The target is the bacterial pyruvoyl-dependent arginine decarboxylase AaxB, or possibly one domain of it: MEQTPNAVWASAGAAEGDTELNAFDNALLAAQVGNLNLIRISSVLPQNATVLDQPPQITPGSLVPTVYSVHVSARPGETVAAAVGIGVAEGSHGMIYESHGTSLDEVEASVRQMIDEGFARRGLCLKEVIVRSIEHKVERIGCAVAAVVLWWR

The starting design is a 91-residue helical minibinder: GRERLAEAVERIVRRVRRAARRIEDPEEIRRLLRAAFREIRREARRAKRRGDLKLAQYERAAEYIFALYMELPGREREFAEGFAELKRVIR

Folding the sequences together gives this model.
């Protein structure tokens, strides 16, 4: 098994459900990662990873390293929001961060701030920022998710 | 007090981790993991019946399972099967 993934794909999705867990599962489906077993990982982007434009083909049920955030609410009228960001470095590994909350603008700003701090602390050179995000106004029980899956092309 | 899902899973994972250190036979490890996941599923069913199966509890439970997965290389199939069955309980 290759130890370091060489491809990443960022997505976001939101949905309603009959329970918190159903809303979450439905949001993962909307983000096109719903048939995978997502293994939450920390924040490192492998050096030279290809940023994909389409979801990678992964056998349903696979264990998939993923950086993701999730926000669930059962309060009608409340906004749920989630964001992920990829900081691509020049000449090194990069970073992936996530944020969630009740405002799209705030979660996007938080992710960008996390990228800036993470790069500054590590002395890395930030080349590019890629953000995927979503917000959703809750009807009954709503969930927003944003994810970066890591895989082997 | 009432043991929540994440606490139950942490306890099960700790027991598995200790037991696995004493086992050399790969088939014995497979049986140990399958039994552990059956126990985890029972705990998830109990939490669901109590109305106590919150997303945060599921996420913490998953973190404990993943930590065990990283300590037992070569067990992808057993963990994938275990997660799949756990997901069926919570859906």
């Amino acid at each position: 098994m290759e130890q370091t993934p060489n491809a990443v794909w960022a997505s976001a999705g939101a949905a309603e459900g009959d329970t918190e867990l159903n809303a979450f599962d439905n949001a993962l489906l909307a983000a096109q990662v719903g048939n995978l077993n997502l293994i939450r990982i920390s924040s490192v982007l492998p050096q030279n990873a290809t940023v994909l434009d389409q979801p990678p083909q992964i056998t349903p049920g696979s264990l998939v390293p993923t950086v993701y955030s999730v926000h669930v609410s059962a309060r009608p009228g409340e906004t749920v929001a989630a964001a992920v960001g990829i900081g691509v470095a020049e000449g090194s590994h990069g970073m992936i961060y996530e944020s969630h909350g009740t405002s799209l603008d705030e979660v996007e700003a938080s992710v960008r701030q996390m990228i800036d701090e993470g790069f500054a602390r590590r002395g890395l050179c930030l080349k590019e920022v890629i953000v995927r995000s979503i917000e959703h106004k809750v009807e009954r029980i709503g969930c927003a998710v944003a994810a970066v899956v890591l895989w082997w092309r | 007090g009432r043991e929540r899902l994440a606490e139950a899973v942490e306890r099960i994972v700790r027991r598995v981790r200790r037991a696995a250190r004493r086992i050399e036979d790969p088939e014995e490890i497979r049986r140990l993991l399958r039994a552990a996941f059956r126990e985890i599923r029972r705990e998830a069913r109990r939490a669901k019946r109590r109305g106590d199966l919150k997303l945060a509890q599921y996420e913490r439970a998953a973190e404990y399972i993943f930590a065990l997965y990283m300590e037992l290389p070569g067990r992808e199939r057993e963990f994938a099967e275990g997660f799949a069955e756990l997901k069926r309980v919570i859906r």

The site combines a helical patch of the target, around Leu21, Phe24 and Asp25, with neighbouring strands that carry Asn37, Ile39, Arg40, Leu63, Tyr68, Val70 and Val72. The binder meets it through its third and fourth helices and the adjoining loops. All structures and outcomes here are computed, so effects on binding are a prediction model's plausible estimates and have not been measured.

## Variant 1: position 59

Glu59Thr ranks lower than the starting design. Glu59, on the binder's third helix, forms a salt bridge with the target's Arg40, whereas the variant has no reliable pose. Threonine is short, uncharged and a poor helix former, so it may give up the ion pair without reaching anything in exchange.

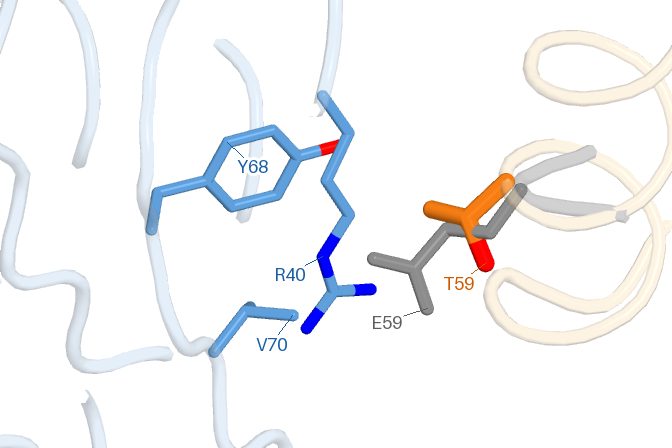
Glu59Thr beside the target's Arg40, Tyr68 and Val70, with the old side chain gray, the new one orange and target residues blue. Here and below, any dashes link polar atoms that lie close in one sampled model; the text follows the consensus of the predictions, so the two can differ.

## Variant 2: position 76

Glu76Trp comes out behind in the prediction. On the binder's fourth helix, Glu76 only grazes the target's Met1 and Leu63. An indole could in principle cover a leucine, but the model cannot place this variant confidently, perhaps because the rigid ring fits poorly at the edge of the site.

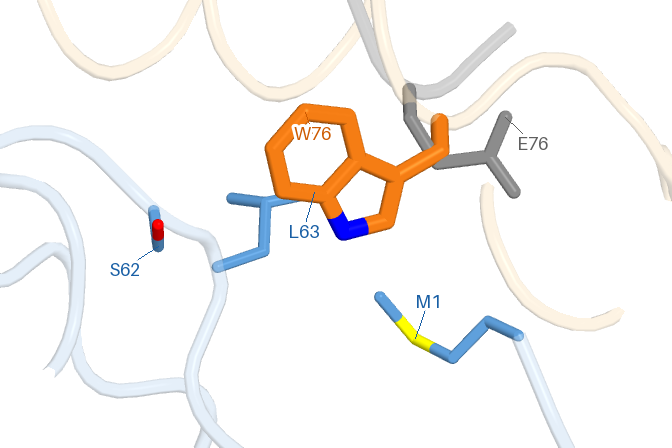
Glu76Trp near the target's Met1, Ser62 and Leu63.

## Variant 3: position 80

With Ala80Leu, the design ranks far lower. The methyl group of binder Ala80, a turn further along the fourth helix, rests against the target's Leu63. The leucine variant has no dependable pose, suggesting that the helix lies too close here to admit a larger side chain.

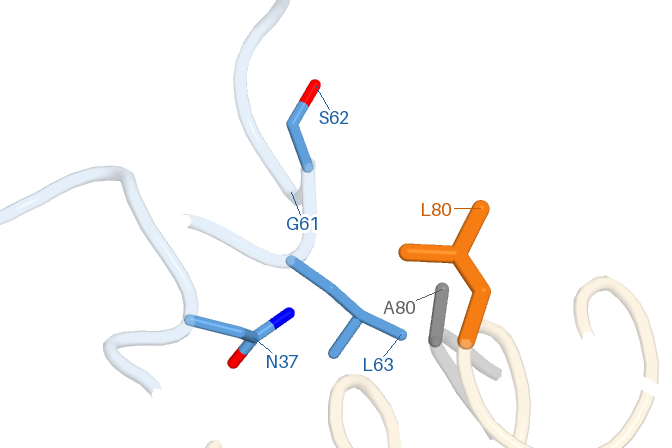
Ala80Leu with the target's Asn37, Gly61, Ser62 and Leu63.

## Variant 4: position 83

Phe83Tyr falls far behind in the prediction. Phe83, also on the binder's fourth helix, makes only light contact with the target's Asn37 and Leu63, yet adding a hydroxyl leaves the docking uncertain. Those contacts hardly explain the size of the drop. The ring may occupy an enclosed space that tolerates polar groups poorly.

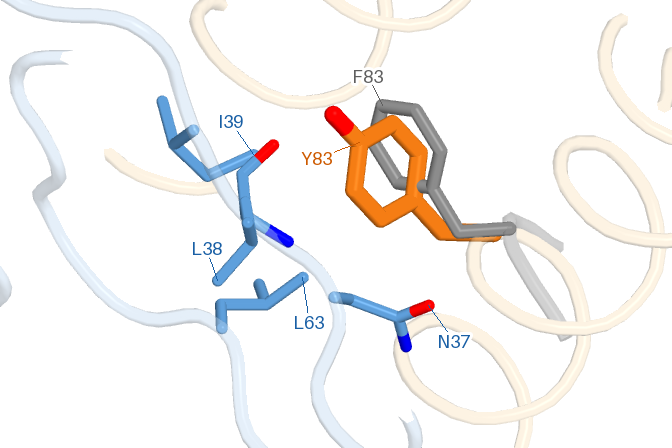
Phe83Tyr, overlaid on the earlier pose, near the target's Asn37, Ile39 and Leu63.

## Variant 5: position 91

Arg91His ranks much lower. The binder's terminal Arg91 lies against the target's Asp25 and forms a salt bridge with it, while the histidine variant finds no convincing placement. Being shorter and mostly neutral, histidine probably cannot replace that long-reaching positive charge.

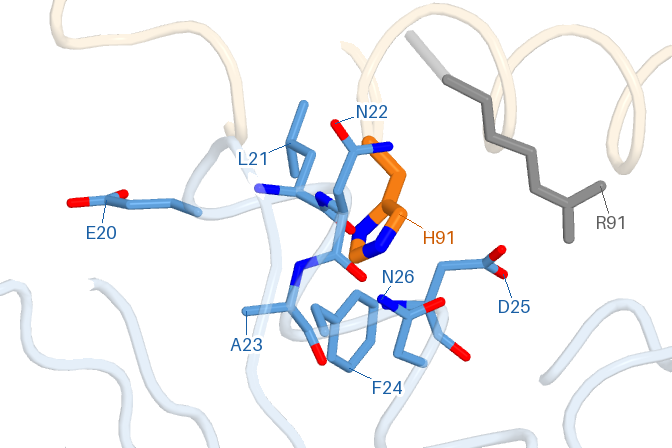
Arg91His, overlaid on the earlier pose, beside the target's stretch from Glu20 to Asn26.

## Variant 6: position 83

The prediction puts Phe83Lys far behind the starting design. A flexible, charged chain replaces the binder ring that brushed the target's Asn37 and Leu63, and no trustworthy pose results. Together with the tyrosine variant, this suggests a need for a nonpolar side chain, possibly to support the binder's own fold.

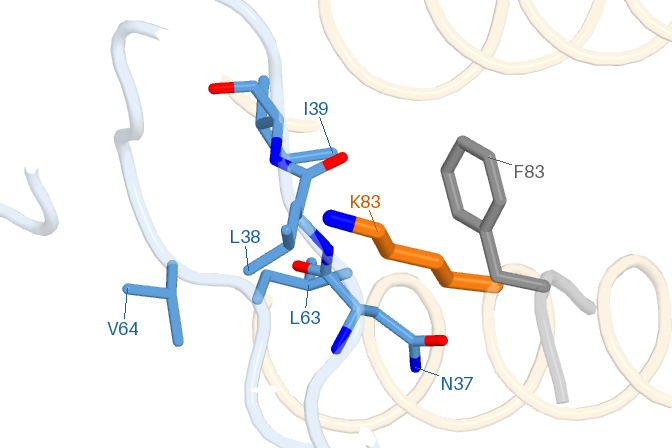
Lysine in place of Phe83, overlaid on the earlier pose, with the target's Asn37, Ile39, Leu63 and Val64.

## Variant 7: position 55

Leu55Gln also ranks far lower. Early in the binder's third helix, Leu55 nestles among the target's Leu21, Phe24, Val70 and Val72 and has a backbone hydrogen bond to Glu20. With glutamine, the model settles on no clear binding mode. The likely cost is burying a polar amide in a hydrophobic pocket.

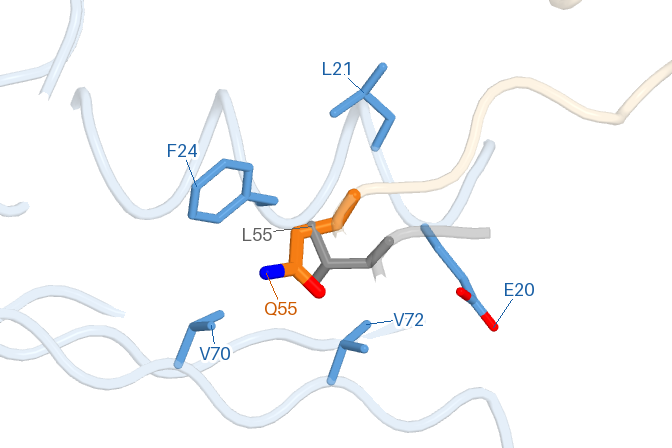
Leu55Gln among the target's Glu20, Leu21, Phe24, Val70 and Val72.

## Variant 8: position 90

Ile90Tyr comes out behind. Ile90, at the end of the binder's fourth helix, leans on the target's Leu21, and the tyrosine variant cannot be positioned with confidence. A long, flat ring with a polar tip may suit this spot less well than a compact aliphatic group.

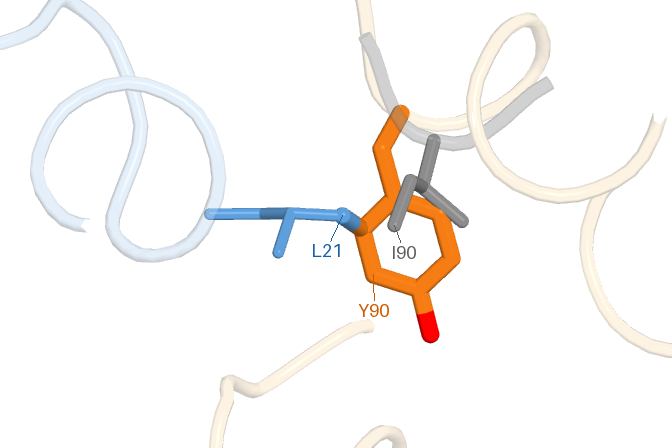
Ile90Tyr next to the target's Leu21.

## Variant 9: position 91

Arg91Gln ranks lower, though by less than the histidine variant. Binder Gln91 only skims the target's Asn22 and Asp25, and the salt bridge to Asp25 is gone. Both replacements are consistent with a positive charge being useful here in the starting design, which remains the working design.

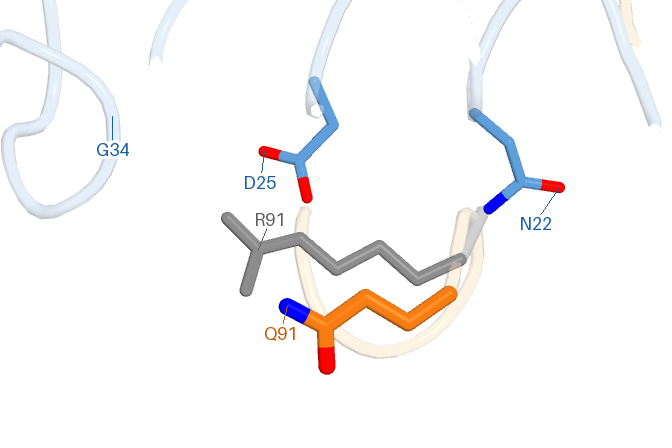
Arg91Gln near the target's Asn22, Asp25 and Gly34.

## Variant 10: position 66

Phe66Glu comes out ahead in the prediction and becomes the working design. On the binder's third helix, Glu66 rests on the target's Ile39 as the phenylalanine did. Elsewhere, binder Glu63 gains a salt bridge with the target's Arg40, and binder Glu76 now sits against Leu63. Removing the ring may let the helices settle differently, while the added negative charge may suit the neighbourhood of Arg40.

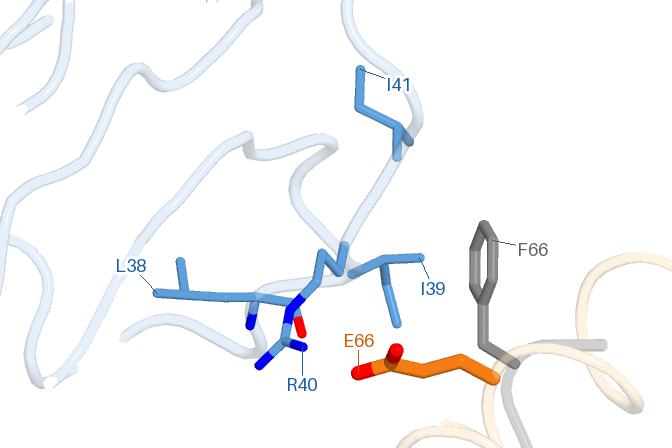
Phe66Glu beside the target's Leu38, Ile39, Arg40 and Ile41.

## Variant 11: positions 53, 59 and 66

Leu53Phe/Glu59Arg/Glu66Phe ranks far below the working design. Beforehand, binder Leu53 touches the target's Leu21 from a loop, Glu59 pairs with Arg40 and both packs against and hydrogen-bonds to Tyr68, and Glu66 contacts Ile39. Afterwards there is no reliable pose. Arg59 could repel Arg40, and restoring Phe66 undoes the previous gain, but the blame cannot be apportioned among the three substitutions.

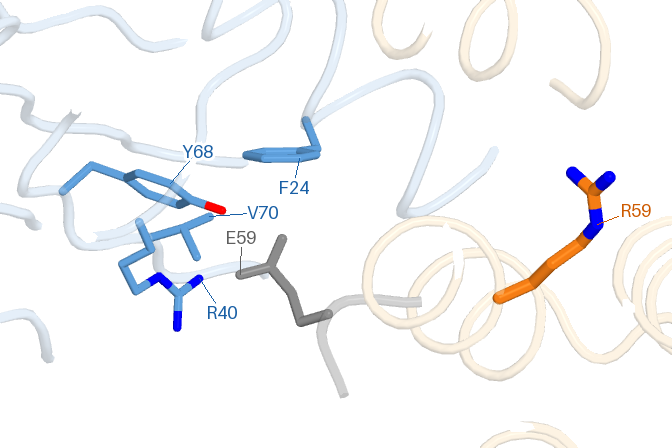
The Glu59Arg substitution, overlaid on the earlier pose, with the target's Phe24, Arg40, Tyr68 and Val70.

## Variant 12: position 84

Ala84Thr ranks higher and joins Glu66 in the working design. Ala84, on the binder's fourth helix, has no consistent contact with the target, whereas Thr84 hydrogen-bonds to the target's Asn37. Binder Ala80 also gains a backbone hydrogen bond to that asparagine. A small hydroxyl-bearing side chain seems to supply a polar partner without crowding the helix.

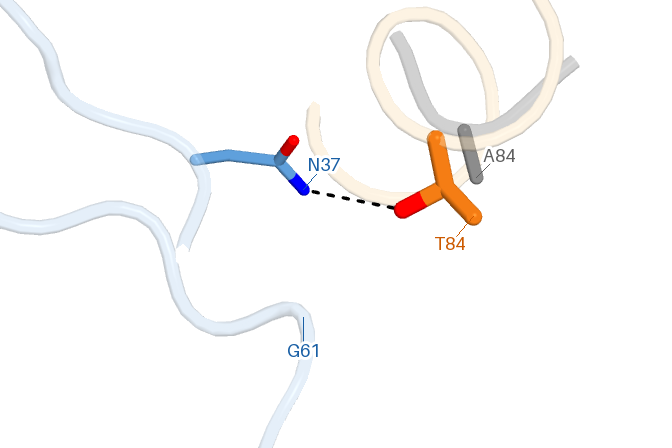
Ala84Thr with the target's Asn37 and Gly61.

## Variant 13: position 58

Tyr58Trp ranks about level with the working design and is not kept. Either ring, projecting from the binder's third helix, lies against the target's Leu21, so the larger one finds no new partner. The salt bridge between binder Glu63 and target Arg40 disappears at little apparent net cost.

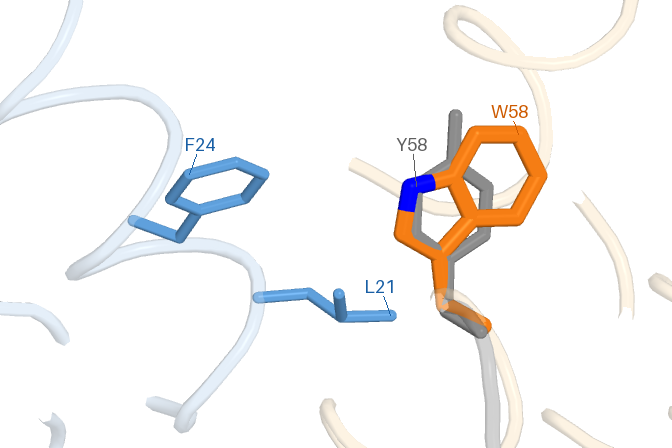
Tyr58Trp beside the target's Leu21 and Phe24.

## Variant 14: position 54

Lys54Thr comes out far behind. Lys54, in the loop before the binder's third helix, makes only glancing contact with the target's Glu20, yet the variant's placement becomes uncertain. That contact does not account for the drop. Lost long-range attraction or an altered loop shape next to binder Leu55 could contribute.

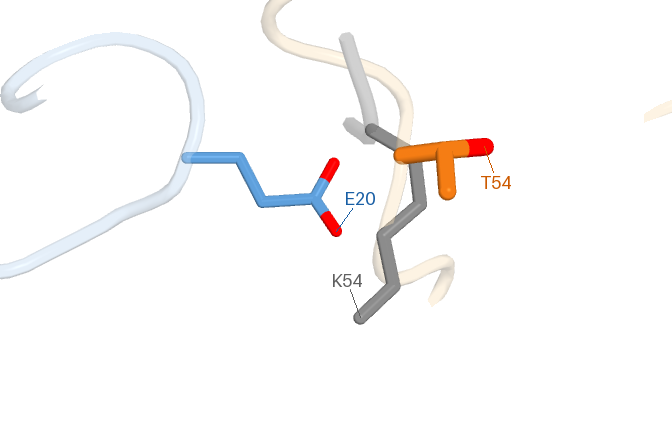
Lys54Thr, overlaid on the earlier pose, near the target's Glu20.

## Variant 15: positions 59, 64 and 90

Glu59Leu/Tyr64Leu/Ile90Leu comes out ahead in the prediction and is adopted. At binder position 59, the salt bridge and backbone hydrogen bond to the target's Arg40 and the hydrogen bond to Tyr68 give way to packing on Phe24. Position 64, also on the third helix, has no steady target contact before or after. Binder Leu90 keeps the contact with Leu21, reaches Phe24 and Asp25, and forms a main-chain hydrogen bond with Asn22.

Elsewhere, binder Lys87 gains a hydrogen bond to the backbone of the target's Gly34, and binder Glu63 loses its salt bridge with Arg40. Better hydrophobic coverage of Phe24 plausibly outweighs the lost ion pairs, although no single substitution can be credited.

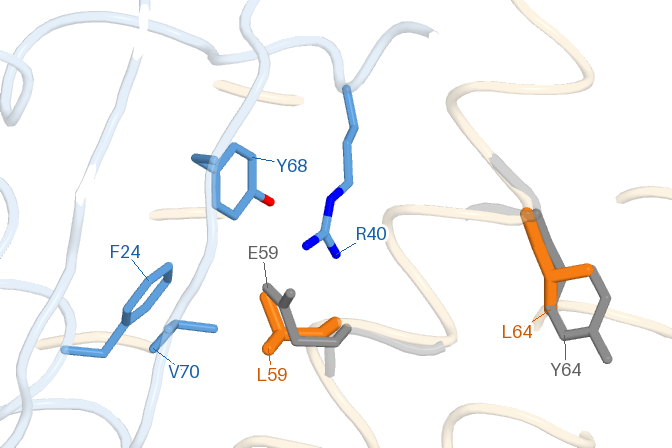
Glu59Leu and Tyr64Leu with the target's Phe24, Arg40, Tyr68 and Val70.

## The resulting design

The best design carries Glu59Leu/Tyr64Leu/Phe66Glu/Ala84Thr/Ile90Leu. It ranks far higher than the start, and its interface is predicted with confidence.

Its sequence is: GRERLAEAVERIVRRVRRAARRIEDPEEIRRLLRAAFREIRREARRAKRRGDLKLAQYLRAAELIEALYMELPGREREFAEGFTELKRVLR

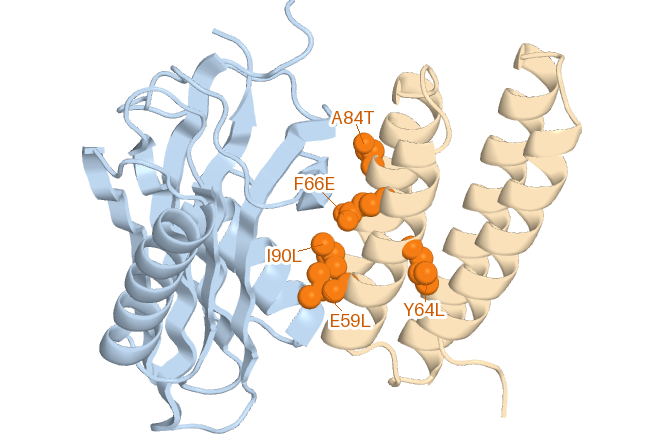
The final complex, with the target pale blue, the binder pale orange and the side chains that differ from the start as orange spheres.

## What this target wants

The predictions favor nonpolar coverage of the target's Leu21 and Phe24, supplied by binder Leu53, Leu55, Tyr58, Leu59 and Leu90, with Leu55 also reaching Val72. Around the target's Ile39 and Leu63, they favor a small residue at binder position 80, phenylalanine at 83 and glutamate over phenylalanine at 66, with Tyr69 and Glu76 completing the packing. Polar contacts come from a short hydroxyl side chain at 84, which meets the target's Asn37, and from Lys87, which reaches the backbone of Gly34 and Leu36.

Salt bridges to the target's Arg40 appear dispensable when other contacts compensate. Binder Lys54 and Arg91 are worth keeping, although neither is a steady contact in the final model. The predictions argue against polar replacements at 55 and 83, extra bulk at 80, large aromatics at 76 and 90, and threonine at 54 or 59.